Designing a minibinder against RuvC

The target is the bacterial crossover junction endodeoxyribonuclease RuvC.

Target sequence: MITTGLGLIEARGGHCFYRGSAAIAPPRDWALERRLEHLFTATCEFLATHRPAFMVVEKLIHVQNSQVALKLGHARGVLLLASARSGVPMVDYTPREVKLAVSGNGAASKEQIQRMVQAVLGMKELPVPHDIADGLALAICHAHRTLKPARNALA

Starting minibinder sequence: EEEEEKLSEELYELARKLAEALLRDGDIDEEEWAEVKKFLKGKGKDVERQFSAMVLLWIGEAYLNGVSEEKVEKLAKKFRKKFEEYLKEQ

Here is the predicted structure of the unmutated complex.
């Protein structure tokens, strides 16, 4: 996967609000190390600008292609480094966990997740590309679990 | 703008109550459902879609809090079926 979608939300009173997004898509013909450097720099800038409580990423499981698995591992390592440098804790969820938590369907399609994210956040337009929607879904999953004051009945 | 935020908060609370009842009882009783239908009447398809998403979000969160995947999917499917029937009645 060559495109990284970053989504930023704020959780208040048990409700999640859209606060921003960025797609990180370095040219496909760049060398791997250039693409990883770009990912690292862009992520660090995003974290420095927004100072979120958590960076939520997709957990790698069941990758069938060994070359794809290595590239995903490299990207994850870069995100871990960005987390460490920025002081922003990284948490992860598997694709199935996110789909279950956001939609109640562990086999939800990418289009279904897009629509769920749009609806949950009250976005006027569908989040595109799918990588942005995936990033927002990850953020919703974690924020709704940990930062909602509705469990305490107050805002 | 402010009216949309207030409506969203009301939807979110109604969705929470419905999801909690479903998680607690395994079903939606007719009075709970009637209350939901009364609230959604005349609000439009965007509000109905947002409500559905909010209910599913509350059900899905239960998975992260230790409710089994099987139960979460079963309850989510039950709600989706009920909501689809509601939409056909429109």

All structures here, and all verdicts on whether binding rises, falls or holds, come from computation rather than measurement.

Problem: Is V72Q, in binder helix 4, predicted to be an improvement or a regression over the starting design?

Solution: A large regression. Val72 only grazes the target's Gly104, and the mutant cannot be placed reliably. So slight a contact does not explain the loss, though the site may need a small nonpolar side chain. The starting design remains the incumbent, the best so far.

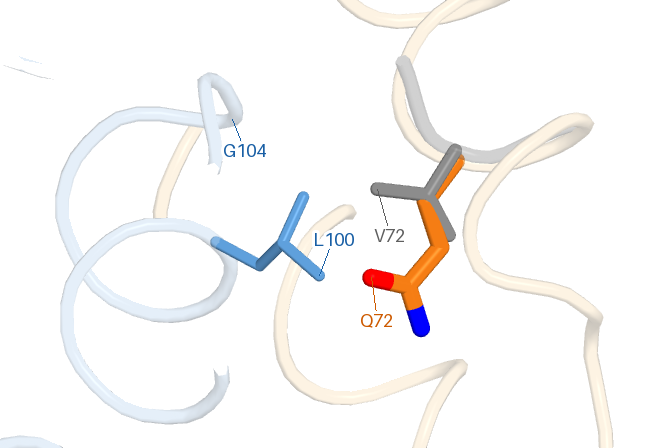
V72Q near target Leu100 and Gly104, with the old side chain gray, the new one orange and target residues blue. Here and below, any dashes link polar atoms that lie close in one sampled model; the text counts only contacts that most of the models share.

Problem: Is Q50I, in binder helix 3, expected to increase affinity?

Solution: No, a decrease is expected. Gln50 hydrogen-bonds to the backbone of target Ala119, which an isoleucine side chain cannot do. The mutant's position on the target is uncertain, and the incumbent stays.

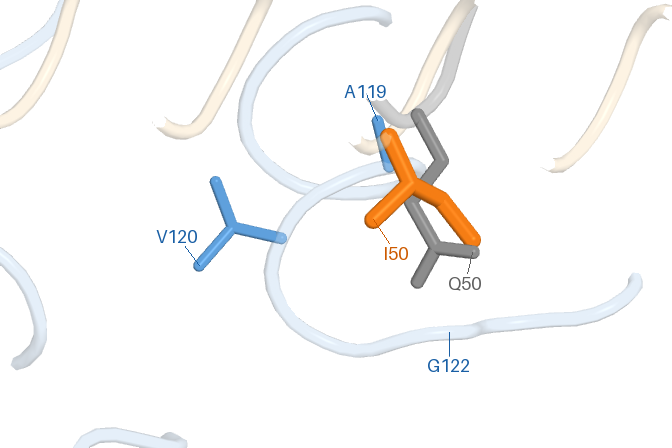
Q50I with target Ala119, Val120 and Gly122.

Problem: How does the Y63M mutant, altered in helix 3, bind compared with the incumbent?

Solution: More weakly, by prediction. Tyr63 rests against target Glu97 and Leu100, and flexible methionine may be a poor substitute for its broad ring. No dependable binding arrangement emerges, and the tyrosine stays.

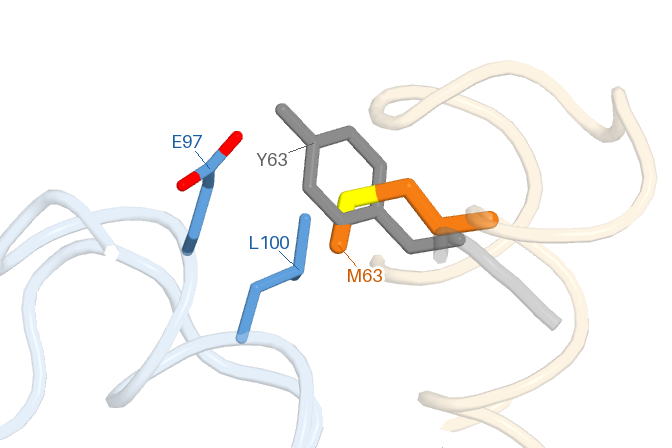
Y63M with target Glu97 and Leu100.

Problem: Is binding preserved with Y12V, in helix 1?

Solution: Yes, predicted binding is essentially preserved. Tyr12 touches target Gly14, His15 and His144, and hydrogen-bonds to His144 and the Gly14 backbone. Valine keeps only the packing on Gly14 and His15, and binder Ala53 loses target Met116. Those lost contacts apparently matter little here, but with no gain the incumbent stands.

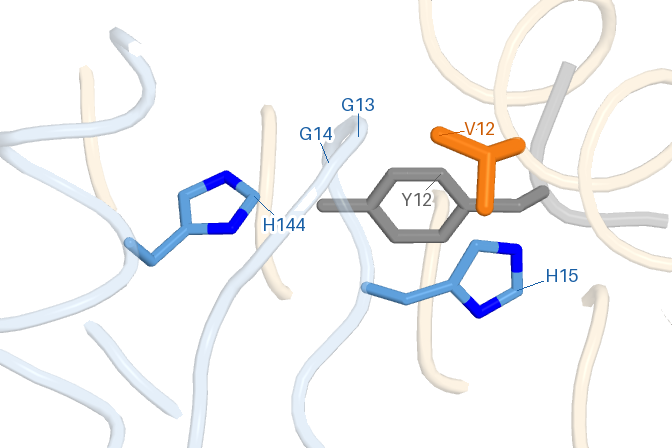
Y12V with target Gly13, Gly14, His15 and His144.

Problem: Would you estimate that E61R, in helix 3, improves, impairs or maintains binding?

Solution: It likely improves it. Glu61 lies against target His144 and forms a salt bridge with Lys148. Arginine gives up that bridge but keeps the packing, reaches Leu147 and hydrogen-bonds to the His144 backbone. A long hydrogen-bond donor seems to suit this spot, even though binder Leu64 loses its backbone bond to target Arg145. This mutant becomes the incumbent.

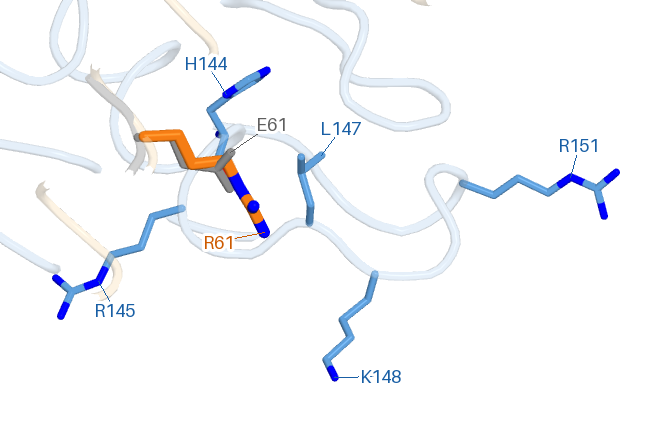
E61R with target His144, Arg145, Leu147, Lys148 and Arg151.

Problem: Is Q50V, in helix 3, a predicted improvement or regression?

Solution: A large regression. In this incumbent, Gln50 merely brushes target Ala119, Val120 and Gly122, and the mutant has no trustworthy placement. Those faint contacts explain little, but valine, like isoleucine, is nonpolar and branches near the backbone, which helices tend to disfavor. Gln50 stays.

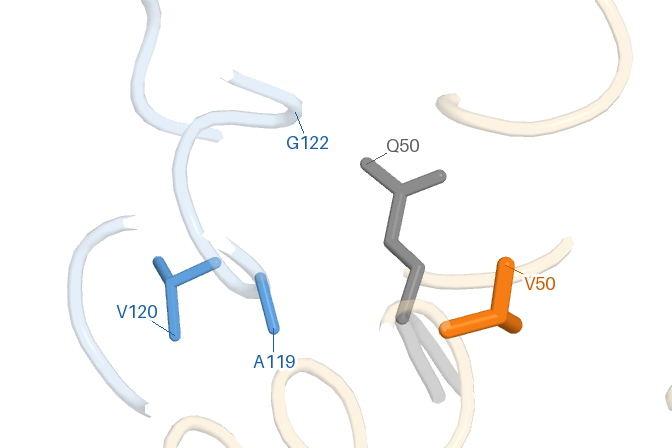
Q50V laid onto the earlier design's pose, with target Ala119, Val120 and Gly122.

Problem: Is N65E, in helix 3, expected to increase affinity?

Solution: No change is expected. Asn65 makes only glancing contact with target Arg145. Glutamate could in principle pair with that arginine, but it forms no lasting contact with the target, and binder Arg61 slips off target Leu147. The incumbent is retained.

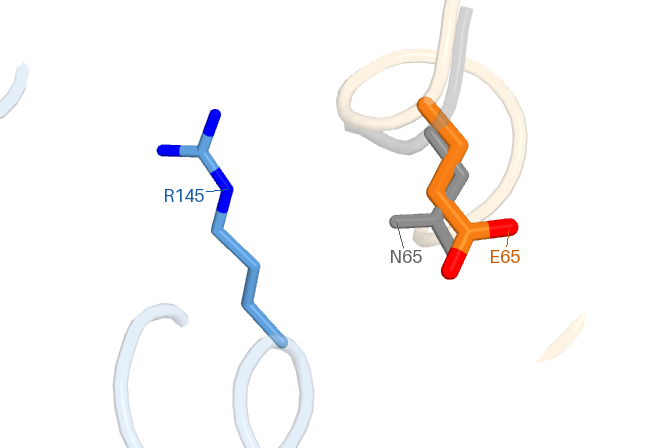
N65E with target Arg145.

Problem: How does the R61D mutant, altered in helix 3, bind compared with the incumbent?

Solution: It is predicted to bind more weakly. Aspartate still touches target His144 but lacks arginine's backbone hydrogen bond and its contact with Leu147. It is probably too short, and its carboxylate cannot donate a hydrogen bond. Arg61 stays.

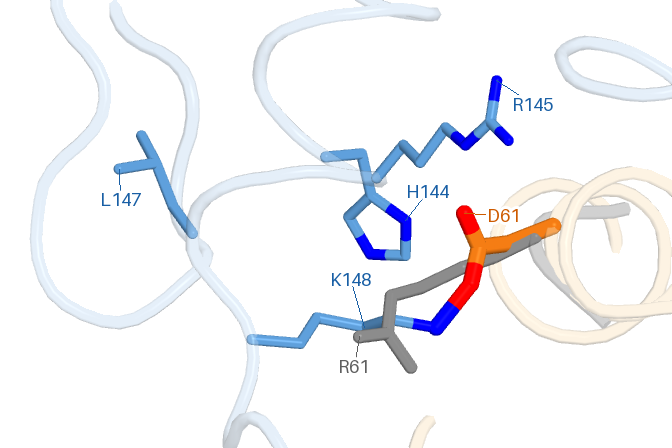
R61D with target His144, Arg145, Leu147 and Lys148.

Problem: Is binding preserved with L64F, in helix 3?

Solution: Preserved and improved, according to the prediction. Leu64 sits against target Tyr93, Ala101, Cys141 and Arg145. Phenylalanine trades Ala101 for Glu97 and keeps the rest, so its larger ring may fill this mostly nonpolar pocket better.

Elsewhere, binder Glu69 and Val72 gain packing on target Arg96 and Leu100, respectively. Binder Arg61 swaps packing on target Leu147 for a bond to its backbone, and binder Ala53 loses target Met116. The incumbent now carries E61R/L64F.

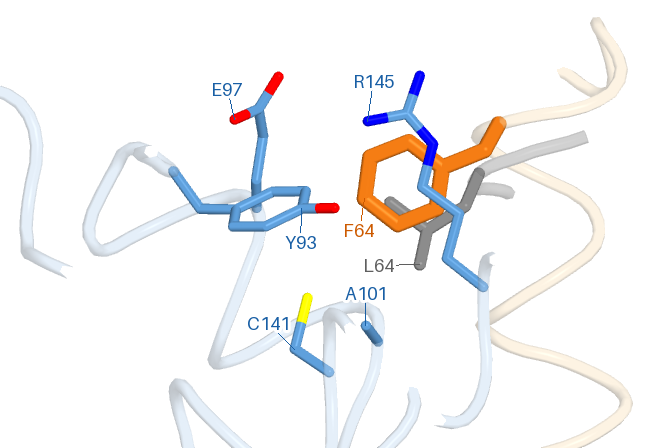
L64F with target Tyr93, Glu97, Ala101, Cys141 and Arg145.

Problem: Is M54Y, in helix 3, likely to improve, impair or maintain binding?

Solution: It likely improves it greatly. Met54 simply leans on target His15. Tyrosine packs against both His15 and Val120, and hydrogen-bonds to His15 and the Val120 backbone. Its ring and hydroxyl appear to tie together two stretches of the target that lie far apart in sequence.

Binder Glu5, Ser8 and Gln50 also gain contacts with target Phe17, His15 and Ala119, respectively, while binder Ala53, Arg61 and Phe64 each lose one. The incumbent becomes M54Y/E61R/L64F.

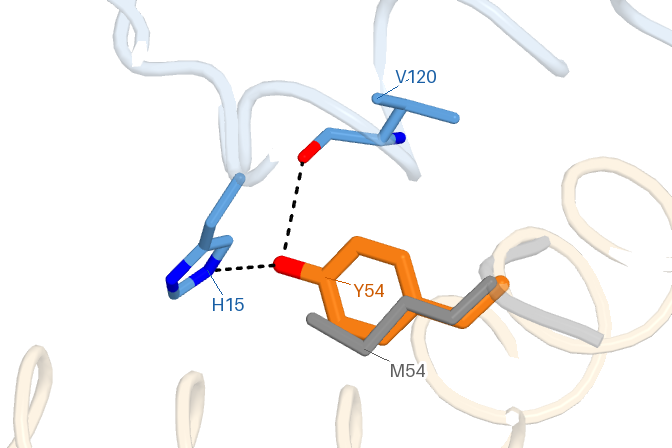
M54Y with target His15 and Val120.

Problem: Is R61A, in helix 3, predicted to be an improvement or a regression?

Solution: A regression. Arg61 now bonds to the backbones of target His144 and Arg145 and lies along both residues and Leu147. Alanine scarcely reaches Ala101 and His144. Binder Ser8 and Tyr54 also lose their hydrogen bonds, suggesting that arginine helps steady the wider interface. The incumbent holds.

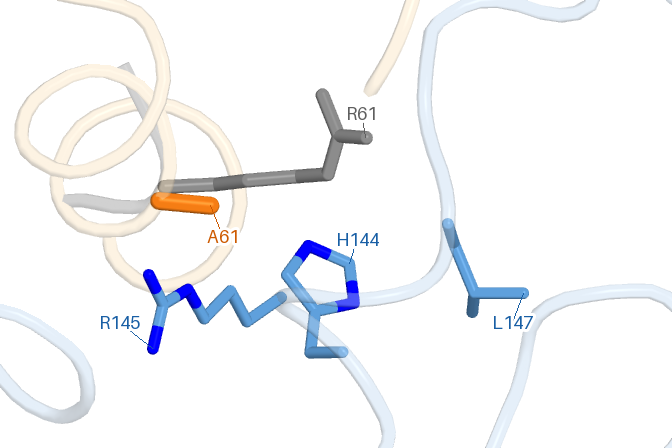
R61A with target His144, Arg145 and Leu147.

Problem: Is Y54W, in helix 3, expected to increase affinity?

Solution: No, a decrease is expected. Tryptophan keeps tyrosine's packing and backbone bond at target Val120 but loses His15 entirely, and binder Glu5 leaves target Phe17. Binder Ala53, Tyr63 and Phe64 gain some packing, yet reaching both His15 and Val120 seems to matter more. Tyr54 stays.

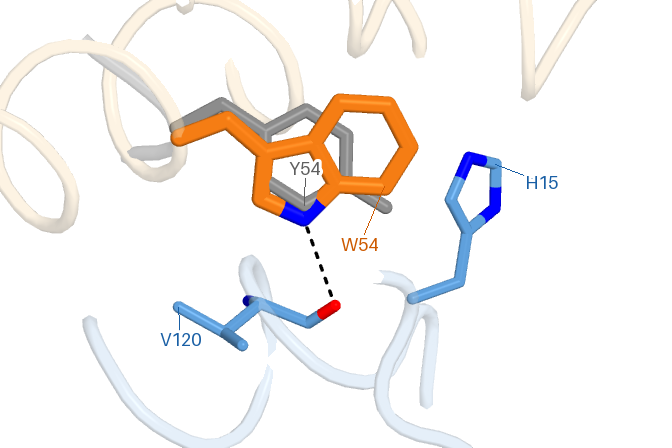
Y54W with target His15 and Val120.

Problem: How does the R61W mutant, altered in helix 3, bind compared with the incumbent?

Solution: More weakly, in the model. Tryptophan bonds to the backbone of target Leu147 and touches Pro149, abandoning arginine's hold on His144 and Arg145. Binder Tyr54 also loses its bond to target Val120. Size and a hydrogen-bond donor are apparently not enough without arginine's slender reach, and the incumbent stays.

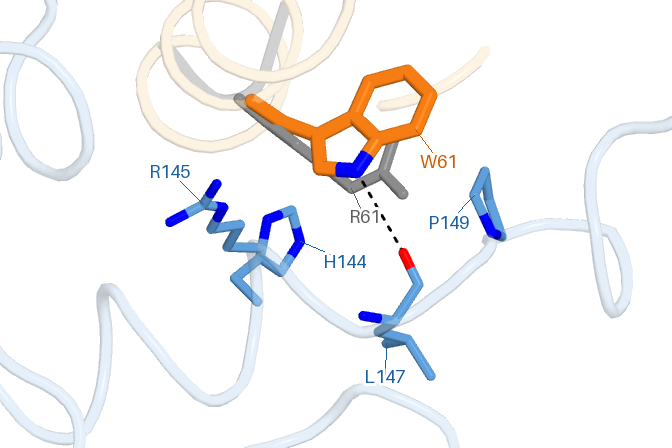
R61W with target His144, Arg145, Leu147 and Pro149.

Problem: Is binding preserved with R49G, in helix 3?

Solution: No, predicted binding is reduced. Both arginine and glycine only skim target Ala119, while binder Arg61 shifts a backbone bond from target Arg145 to Leu147. The contacts offer no clear explanation, but glycine may loosen the helix that carries much of the interface. Arg49 stays.

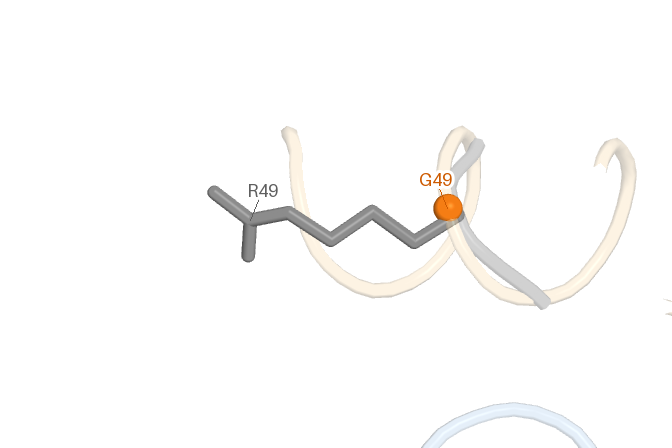
R49G, with no target residue close enough to be drawn.

Problem: Would you estimate that F64R, in helix 3, improves, impairs or maintains binding?

Solution: It likely impairs it severely. Arginine touches target Arg145 and bonds to its backbone, but gives up phenylalanine's packing on Tyr93, Ala101 and Cys141. Binder Glu5 loses a salt bridge to target Arg12, and binder Arg61 its bond to target Arg145. A positive charge probably fits poorly in a greasy pocket bordered by another arginine. Phe64 stays.

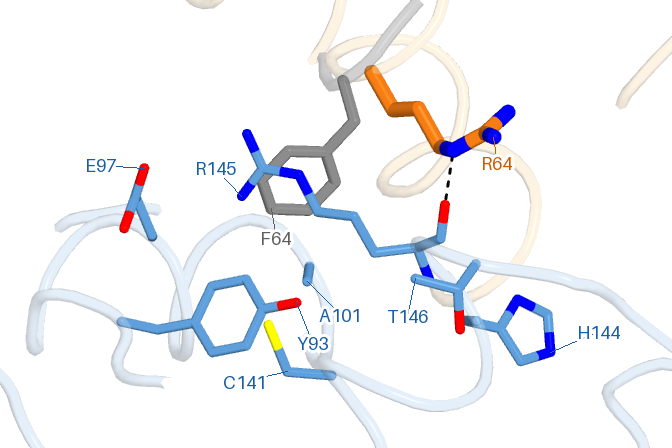
F64R with target Tyr93, Glu97, Ala101, Cys141, His144, Arg145 and Thr146.

Problem: Is R80K, in helix 4, a predicted improvement or regression?

Solution: A regression. Arg80 hardly meets target Ser103, whereas lysine hydrogen-bonds to its backbone. However, binder Ser8, Tyr54 and Arg61 each lose a hydrogen bond. Those distant losses may outweigh the local gain, though their cause is unclear. The incumbent is kept.

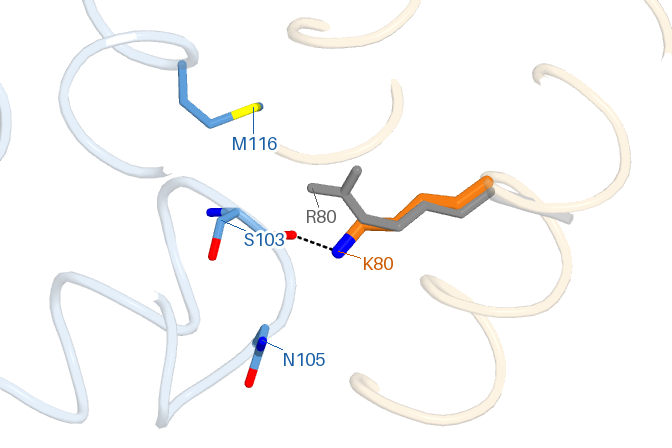
R80K with target Ser103, Asn105 and Met116.

Problem: Is Q50V, in helix 3, expected to increase affinity now that the binder carries M54Y/E61R/L64F?

Solution: No, a large decrease is expected again. Gln50's hydrogen bond to the backbone of target Ala119 gives way to a faint touch. Binder Glu5, Ser8 and Ala53 lose their contacts with target Phe17, His15 and Ala119, respectively. The stronger design seems no more tolerant of a branched nonpolar residue here, and Gln50 stays.

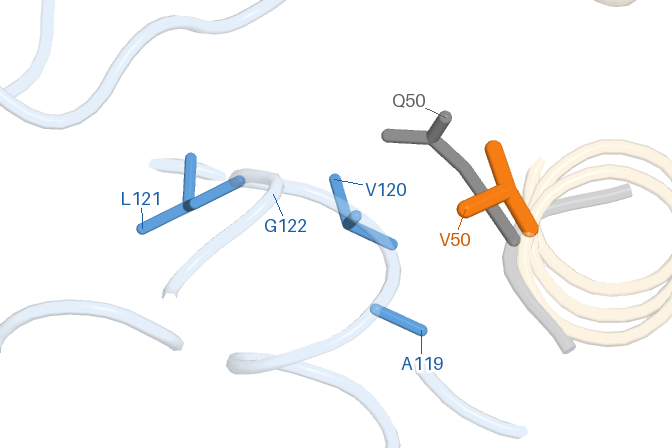
Q50V with target Ala119, Val120, Leu121 and Gly122.

Problem: How does the Y54K mutant, altered in helix 3, bind compared with the incumbent?

Solution: It is predicted to bind far more weakly. Lysine makes only marginal contact with target His15 and Val120, losing both of tyrosine's hydrogen bonds. The contacts that binder Glu5, Ser8 and Gln50 gained with tyrosine vanish too. A flexible, charged chain seems unable to do the ring's work, and the incumbent stays.

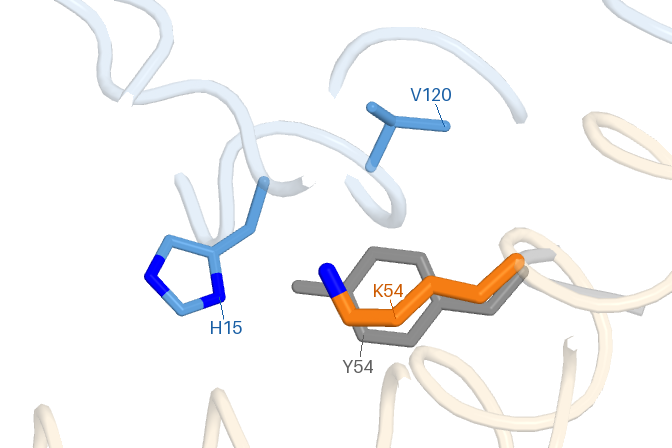
Y54K with target His15 and Val120.

The best design overall is M54Y/E61R/L64F, with a confidently modelled interface and predicted binding far better than that of the starting design.

Final sequence: EEEEEKLSEELYELARKLAEALLRDGDIDEEEWAEVKKFLKGKGKDVERQFSAYVLLWIGRAYFNGVSEEKVEKLAKKFRKKFEEYLKEQ

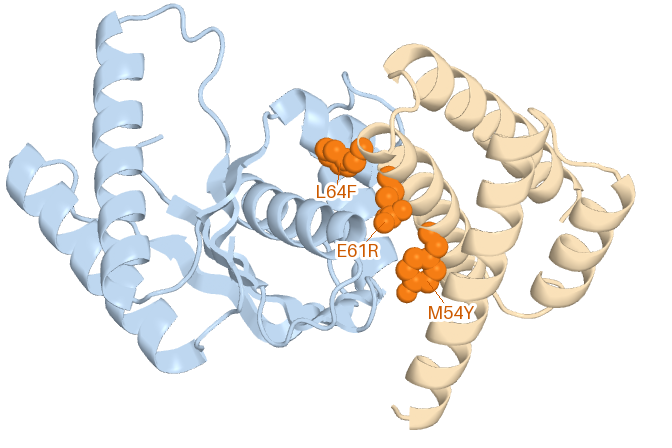
The whole final complex, with the target pale blue, the binder pale orange and the side chains that differ from the start shown as orange spheres.

The predictions favor an interface built around three positions in binder helix 3. Position 54 does best with tyrosine, which packs and hydrogen-bonds at both target His15 and Val120. Position 61 favors arginine, long enough to lie along target His144, Arg145 and Leu147 while bonding to the backbone. Position 64 favors phenylalanine, a nonpolar ring among target Tyr93, Ala101, Cys141 and Arg145.

Around them, the predictions favor keeping polar Gln50 by target Ala119, aromatic Tyr63 and small Val72 by target Leu100, and the arginines at binder positions 49 and 80. Binder Leu56, Leu57 and Trp58 supply further packing, and Glu69 and Glu73 form salt bridges with target Arg96, though no replacement tests them. Binder positions 12 and 65 each tolerate the one replacement tried.

The computed outcomes argue against branched nonpolar residues at 50, lysine or tryptophan at 54, short, acidic or bulky aromatic residues at 61, a positive charge at 64, glutamine at 72 and glycine at 49. They also counsel against trusting a new hydrogen bond when it comes at the cost of contacts elsewhere.